The target was a DUF4174 domain-containing protein from Cyclobacteriaceae.

Target sequence: MPYFMLIFVLFAFWPKEKPKTLEDFRWKNRLLLYFGQEIEKGWNIEDNLAEEINERKLVYLVFTDSLISNQELDFSKEYIISLQKKYAMGAKGPCWVLIGLDGGVKMRKEDVLGWDLVFKTIDAMPMRQSEIRRRGKL

Starting binder sequence: SLSKEKEFLKVVREDMKDYIEDYKEENGELDEKAAKRIKRFFRDEFGGSPDLKKYKKALDKIFDEVVN

Backbone model:
Amino acid sequence: MPYFMLIFVLFAFWPKEKPKTLEDFRWKNRLLLYFGQEIEKGWNIEDNLAEEINERKLVYLVFTDSLISNQELDFSKEYIISLQKKYAMGAKGPCWVLIGLDGGVKMRKEDVLGWDLVFKTIDAMPMRQSEIRRRGKL
Amino acid sequence: SLSKEKEFLKVVREDMKDYIEDYKEENGELDEKAAKRIKRFFRDEFGGSPDLKKYKKALDKIFDEVVN
């Protein structure tokens, strides 16, 4: 009994690993990467917007002088720099990138964030439409 | 990981099966034009992937299995 109870207790307290790379999101989440010098008003995420983001399994990463996300992350500084090089590609103004469940880039804009366009793009994806169909109309 | 990829493709298979069954119930037979449209629809999930050729091949195989 004590051996079995000890194993069960240790398993119950095992912390979830925080994502260390974007690959940890593949097949689970869509990603929105935003690169800018300052946080814009589009990032004032109220409850109804948060619900629409979560419904689409969307994780956002906001790269300014810091990194903000709706997920707790364990990204190294070197990895963060590599993401900026790969996806911002030296853009001088705001830039955002939408990445699908497969890890592929679905859209890239050197522009201010547009939530309507982000959601419209996600909602055209086959697996998003299947998610909606399986949950029925509401 | 390969486990997550396999589980994702299993979901794609079930969704494609349901999509095709619903199409047949509403429209009768699945003609060649509809088959091409359905294949393109599911392939669009993998647009931009460096492994697109692999997923295109996998989806074609899944489609053939589901239609039979």

All structures and outcomes described here were computed rather than measured, and remain unverified predictions.

## Variant 1: position 46

Methionine in place of the binder's Phe46 appeared to leave predicted affinity far lower. Both side chains, on the second helix, lay against the target's Trp27 and Asp102, and binder Ser49 gained contact with Asp102. These contacts did not explain the loss, and the starting design remained the running best.

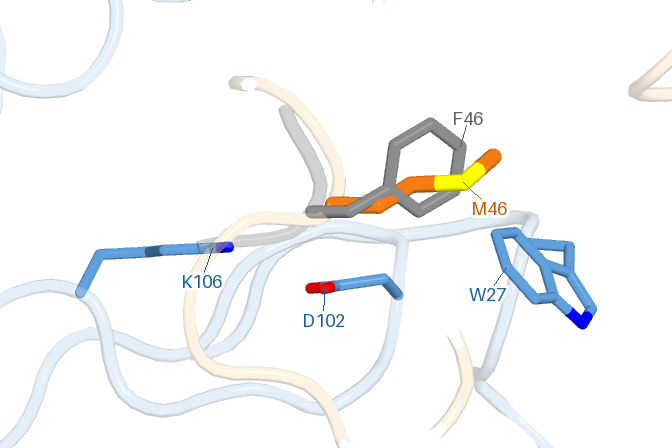
Methionine in place of Phe46 near target Trp27, Asp102 and Lys106, with the old side chain gray, the new one orange and target residues blue. Dashes in these pictures mark polar contacts in a single prediction; the description keeps to bonds found in a majority of the models.

## Variant 2: positions 47 and 51

With histidine in place of Gly47 and lysine in place of Asp51, modelled binding stayed about level. Position 47 kept its hydrogen bond to target Lys106, which used the backbone and so needed no particular side chain. Lys51 lost the aspartate's faint contact with target Arg26, while binder Asp18 gained a salt bridge to target Lys137. Neither substitution was kept.

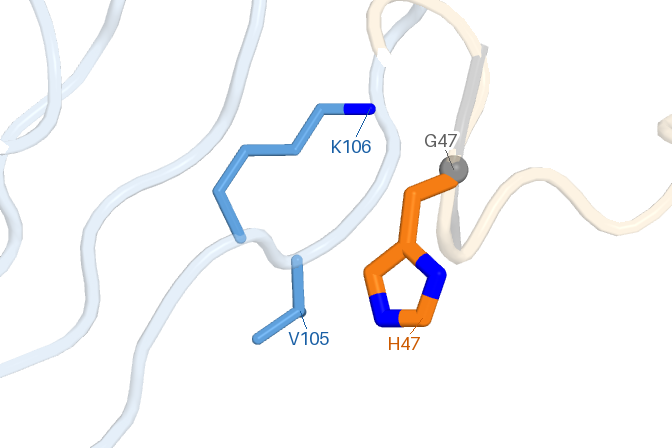
Histidine in place of Gly47, with target Val105 and Lys106.

## Variant 3: position 14

Leucine in place of Glu14 made little difference to predicted binding and was not retained. This first-helix glutamate had only grazed target Arg134, and leucine made no lasting contact, suggesting a peripheral position.

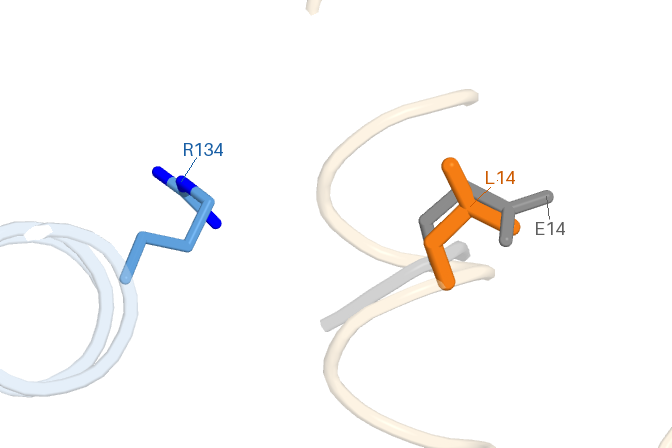
Leucine in place of Glu14, with target Arg134.

## Variant 4: positions 1 and 45

Tyrosine in place of Ser1 and alanine in place of Glu45 greatly underperformed the running best, with no reliable complex predicted. The terminal serine had been marginal. Glu45, on the second helix, had rested against the target's Pro126 and Met127 and hydrogen-bonded to the Met127 backbone. Alanine cannot form that bond, making it the likelier cause, though it was not tested alone.

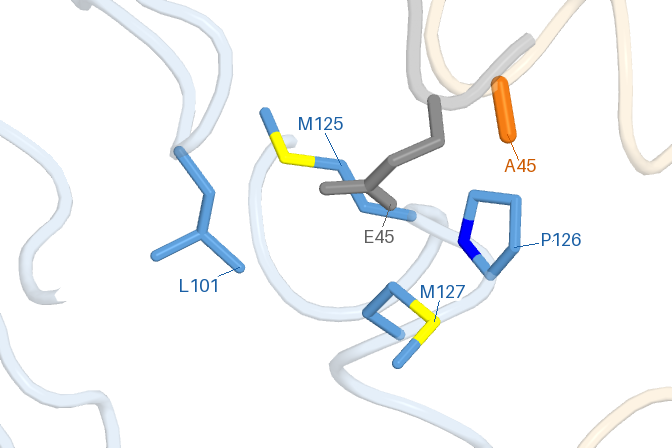
Alanine in place of Glu45, laid onto the earlier pose, with target Leu101, Met125, Pro126 and Met127.

## Variant 5: positions 5, 8 and 44

It seemed that aspartate in place of Glu5, lysine in place of Phe8 and alanine in place of Asp44 left expected affinity much lower, with no dependable pose. Asp44 had scarcely met the target, but Glu5 had leaned on target Trp27, and Phe8 on Trp27, Leu101 and Met127. A charge in that hydrophobic patch was plausibly costly, although the effects could not be separated.

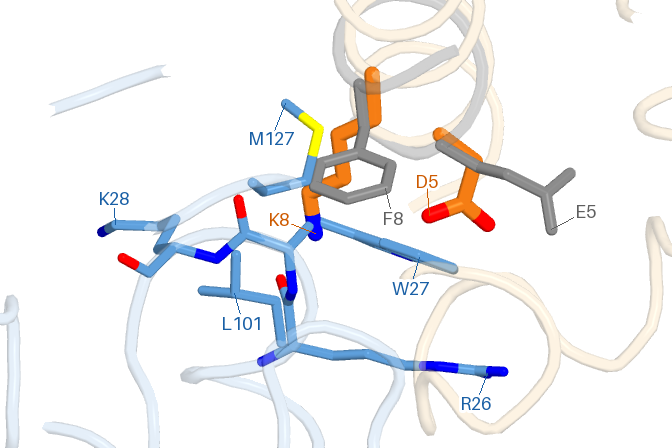
Lysine in place of Phe8 and aspartate in place of Glu5, laid onto the earlier pose, with target Arg26, Trp27, Lys28, Leu101 and Met127.

## Variant 6: position 49

With glutamine in place of Ser49, predicted binding fell sharply and the binder could not be placed confidently. The serine sat in a loop, brushing the target's Arg26, Asp102 and Gly104. Such light contacts offered little to lose, so the longer side chain may have crowded the site or disturbed the loop.

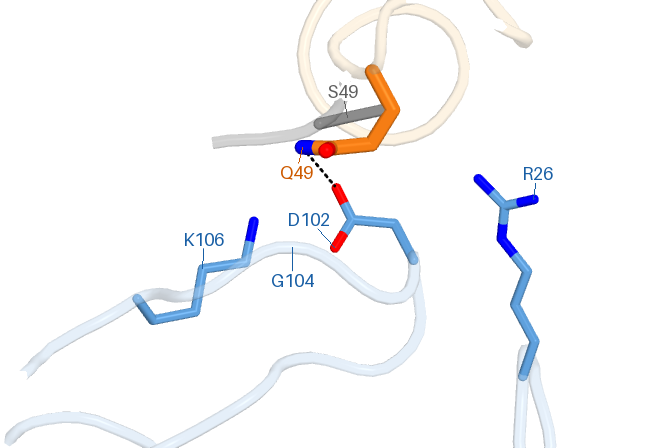
Glutamine in place of Ser49, with target Arg26, Asp102, Gly104 and Lys106.

## Variant 7: position 42

Valine in place of Phe42 made the binder much worse in the model, leaving no credible pose. The phenylalanine had only skimmed target Pro126. Its ring may instead have supported the binder's own fold, which a smaller, β-branched residue would do poorly.

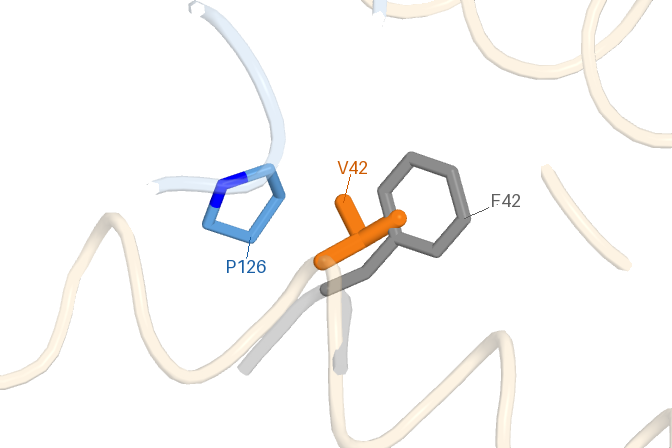
Valine in place of Phe42, with target Pro126.

## Variant 8: positions 5, 19 and 45

Leucine in place of Glu5, phenylalanine in place of Tyr19 and arginine in place of Glu45 fell far behind the running best, with no trustworthy complex predicted. Glu5 had touched target Trp27, and Tyr19 had hardly reached target Arg133. Arginine could not accept the hydrogen bond from the target's Met127 backbone and brought positive charge near its Lys106, a possible but unisolated cause.

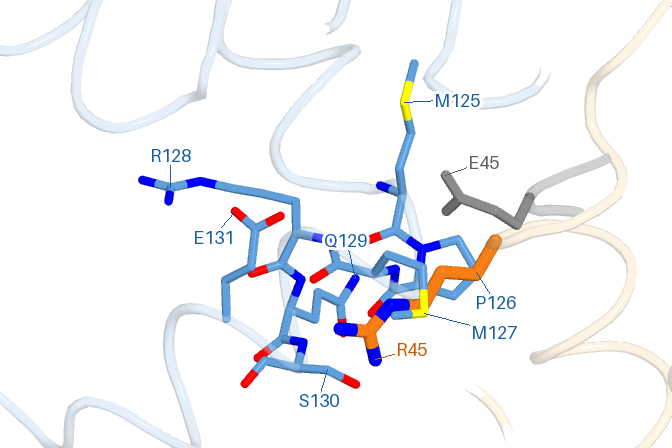
Arginine in place of Glu45, laid onto the earlier pose, with target Met125 through Glu131.

## Variant 9: positions 1 and 8

Arginine in place of Ser1 and glutamine in place of Phe8 apparently left predicted affinity far lower, and the pose uncertain. Ser1 had made only glancing contacts. Glutamine is neutral, so the loss hinted that the patch around target Trp27 needed the hydrophobic ring itself, although Phe8 was again not changed alone.

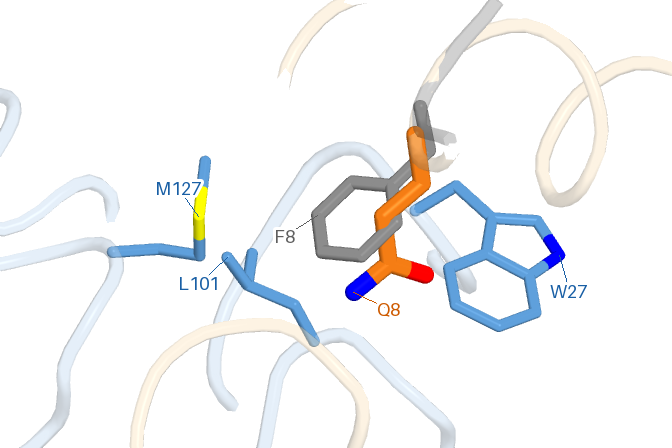
Glutamine in place of Phe8, laid onto the earlier pose, with target Trp27, Leu101 and Met127.

## Variant 10: position 45

With aspartate in place of Glu45, computed binding dropped steeply and no secure pose remained. This substitution preserved the charge while removing one methylene group. Glutamate's length was therefore probably needed to lie along target Pro126 and reach the Met127 backbone.

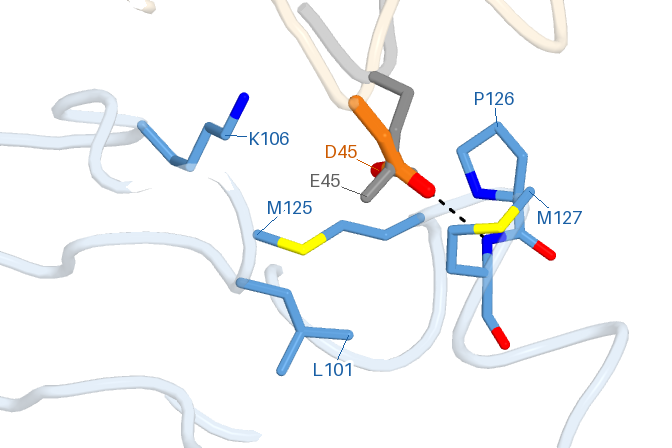
Aspartate in place of Glu45, with target Leu101, Lys106, Met125, Pro126 and Met127.

## Variant 11: positions 5, 18 and 46

Aspartate in place of Glu5, tyrosine in place of Asp18 and leucine in place of Phe46 made predicted binding much weaker. Position 5 left target Trp27, and position 18 traded its salt bridge with target Arg134 for simple packing. Leu46 still met Trp27 but not target Asp102. Binder Lys4 and Phe8 also lost contacts, and gains elsewhere evidently did not compensate. No single substitution could be blamed.

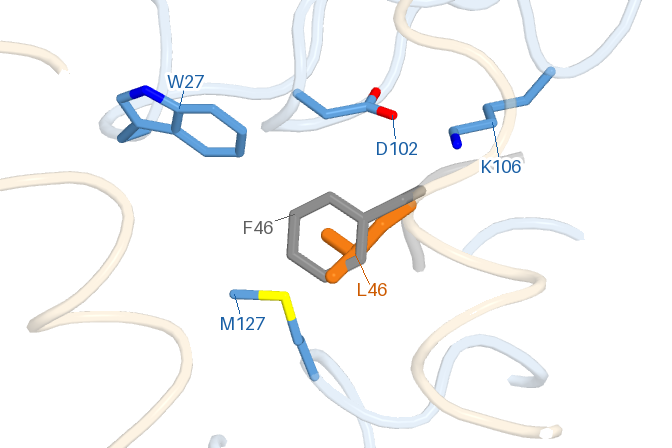
Leucine in place of Phe46, with target Trp27, Asp102, Lys106 and Met127.

## Variant 12: position 5

Methionine in place of Glu5 ranked far below the running best in predicted binding. It still lay on target Trp27, but binder Lys4 lost its packing with target Trp27 and Lys28, and binder Phe46 left target Asp102. The backbones of binder Gly47 and Gly48 gained hydrogen bonds to Asp102. This mixed rearrangement did not clearly explain the loss.

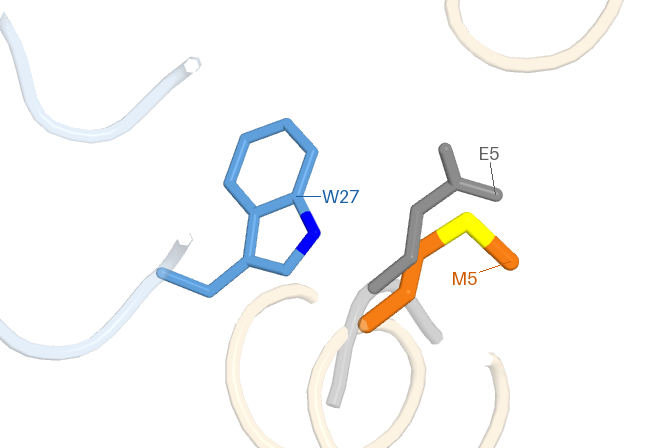
Methionine in place of Glu5, with target Trp27.

## Variant 13: positions 15, 41 and 46

It appeared that tyrosine in place of Asp15, leucine in place of Phe41 and leucine in place of Phe46 left predicted affinity higher. Asp15, on the first helix, had bonded to target Ser130 and Arg134. Tyrosine gave up the salt bridge but spread over the target's Leu101, Met127, Ser130 and Glu131, hydrogen-bonding to Glu131 and, through its backbone, to Ser130. A ring with a polar tip plausibly suited this mixed surface.

Leu41 kept target Pro126 but lost Gln129, while Leu46 kept target Asp102 and exchanged Trp27 for Met127. The pose shifted, so that binder Glu7 and Val11 replaced Lys4 and Glu5 against Trp27. Credit could not be divided, and all three substitutions entered the new running best.

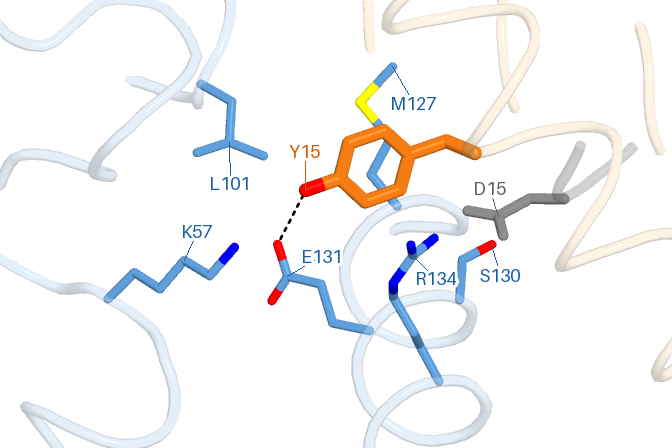
Tyrosine in place of Asp15, with target Lys57, Leu101, Met127, Ser130, Glu131 and Arg134.

## Variant 14: positions 25 and 42

With aspartate in place of Glu25 and leucine in place of Phe42, modelled binding fell heavily and the pose became unreliable. Glu25 had been at the fringe, near target Lys137, whereas Phe42 now rested on the target's Pro126 and Met127. Losing the ring seemed the likelier cause, consistent with the earlier valine.

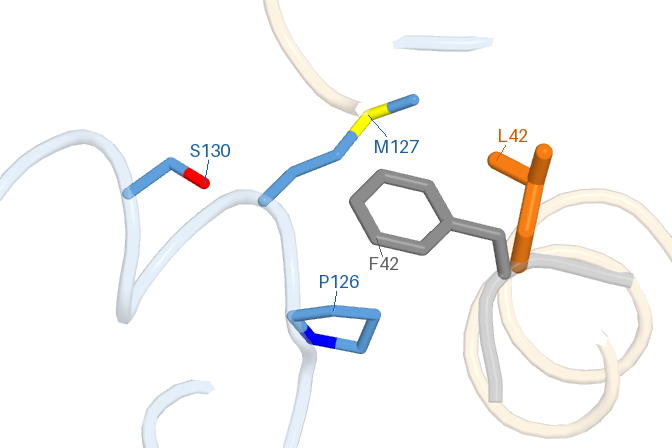
Leucine in place of Phe42, laid onto the earlier pose, with target Pro126, Met127 and Ser130.

## Variant 15: positions 15 and 42

Leucine in place of both Tyr15 and Phe42 made the predicted interaction far poorer, with no convincing pose. Both rings had contacted target Met127, and leucine also lacked the hydroxyl that bonded to target Glu131. Because Leu42 had already accompanied a large loss, the cost at position 15 remained unclear.

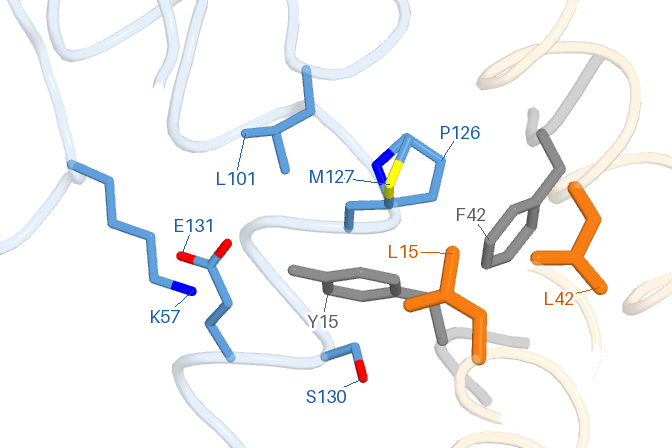
Leucine in place of Tyr15 and Phe42, with target Lys57, Leu101, Pro126, Met127, Ser130 and Glu131.

## Variant 16: positions 45, 46 and 51

Methionine in place of Glu45, valine in place of Leu46 and arginine in place of Asp51 trailed the running best badly, with no settled complex predicted. Methionine removed the carboxylate bonded to target Met127, and valine shortened the reach toward target Asp102. Arginine put a like charge where Asp51, on the third helix, now paired with target Arg26. Any of these could have contributed.

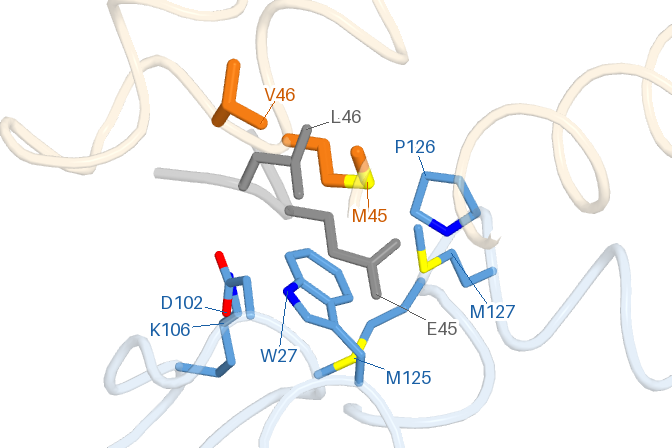
Methionine in place of Glu45 and valine in place of Leu46, with target Trp27, Asp102, Lys106, Met125, Pro126 and Met127.

## Variant 17: position 4

Arginine in place of Lys4 seemed to leave expected affinity higher. The lysine, early in the first helix, had only just reached target Glu23. Arginine's longer side chain formed a salt bridge with it, which presumably outweighed the nearby like charge of target Arg26. This variant became the running best.

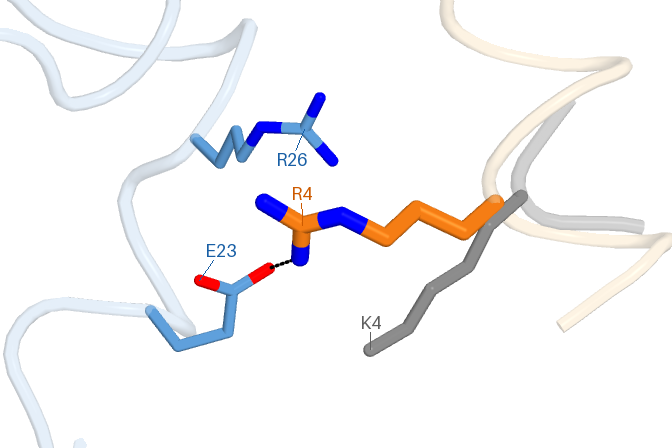
Arginine in place of Lys4, with target Glu23 and Arg26.

## Variant 18: positions 22 and 49

With glycine in place of both Asp22 and Ser49, predicted binding rose, and both substitutions were kept. Position 22 lost its packing and salt bridge with target Arg133, which paired with binder Glu21 and Glu25 in the resulting model. Gly49 only grazed target Asp102, where serine had packed, and binder Leu46 left target Met127. These losses did not explain the gain, though glycine may have eased the loop, in keeping with glutamine's poor showing there.

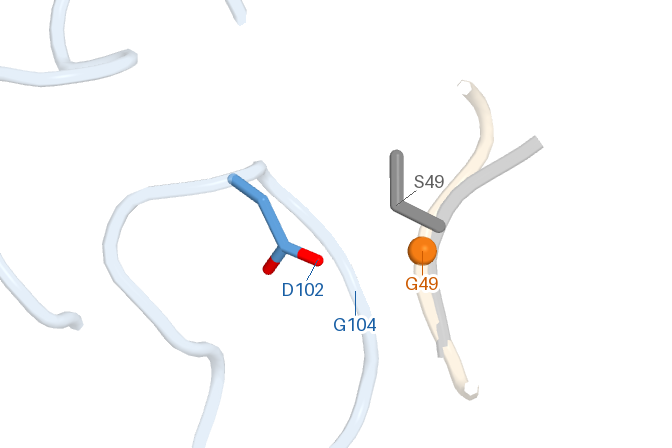
Glycine in place of Ser49, with target Asp102 and Gly104.

## What the predictions favored

The best design overall carried Arg4, Tyr15, Gly22, Leu41, Leu46 and Gly49. It ranked far above the start, with a confidently predicted interface.

Final binder sequence: SLSREKEFLKVVREYMKDYIEGYKEENGELDEKAAKRIKRLFRDELGGGPDLKKYKKALDKIFDEVVN

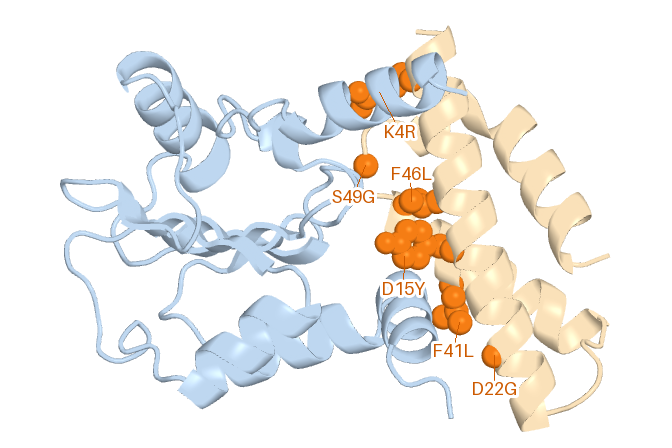
The final complex, with the target pale blue, the binder pale orange and side chains differing from the start as orange spheres.

The predictions favored a binder that covered the target's Trp27 and its Pro126–Met127 segment. Binder Phe8, aided by Glu7 and Val11, covered Trp27, while Leu41, Phe42 and Tyr15 met the segment. Tyr15 and Tyr19 also hydrogen-bonded to target Glu131 and Gln129, respectively. Position 45 appeared to need glutamate to reach the Met127 backbone, and leucine served at position 46 in the shifted pose.

Around this core, the models favored complementary charges: binder Arg4 with target Glu23, Asp51 with Arg26, Asp18 with Arg134, and Glu21 and Glu25 with Arg133. They favored a small residue at position 49. Changes to avoid were any tested replacement of Glu45, polar residues at position 8, smaller aliphatic residues at 42, glutamine at 49 and methionine at 5 or 46, although several were seen only in combination.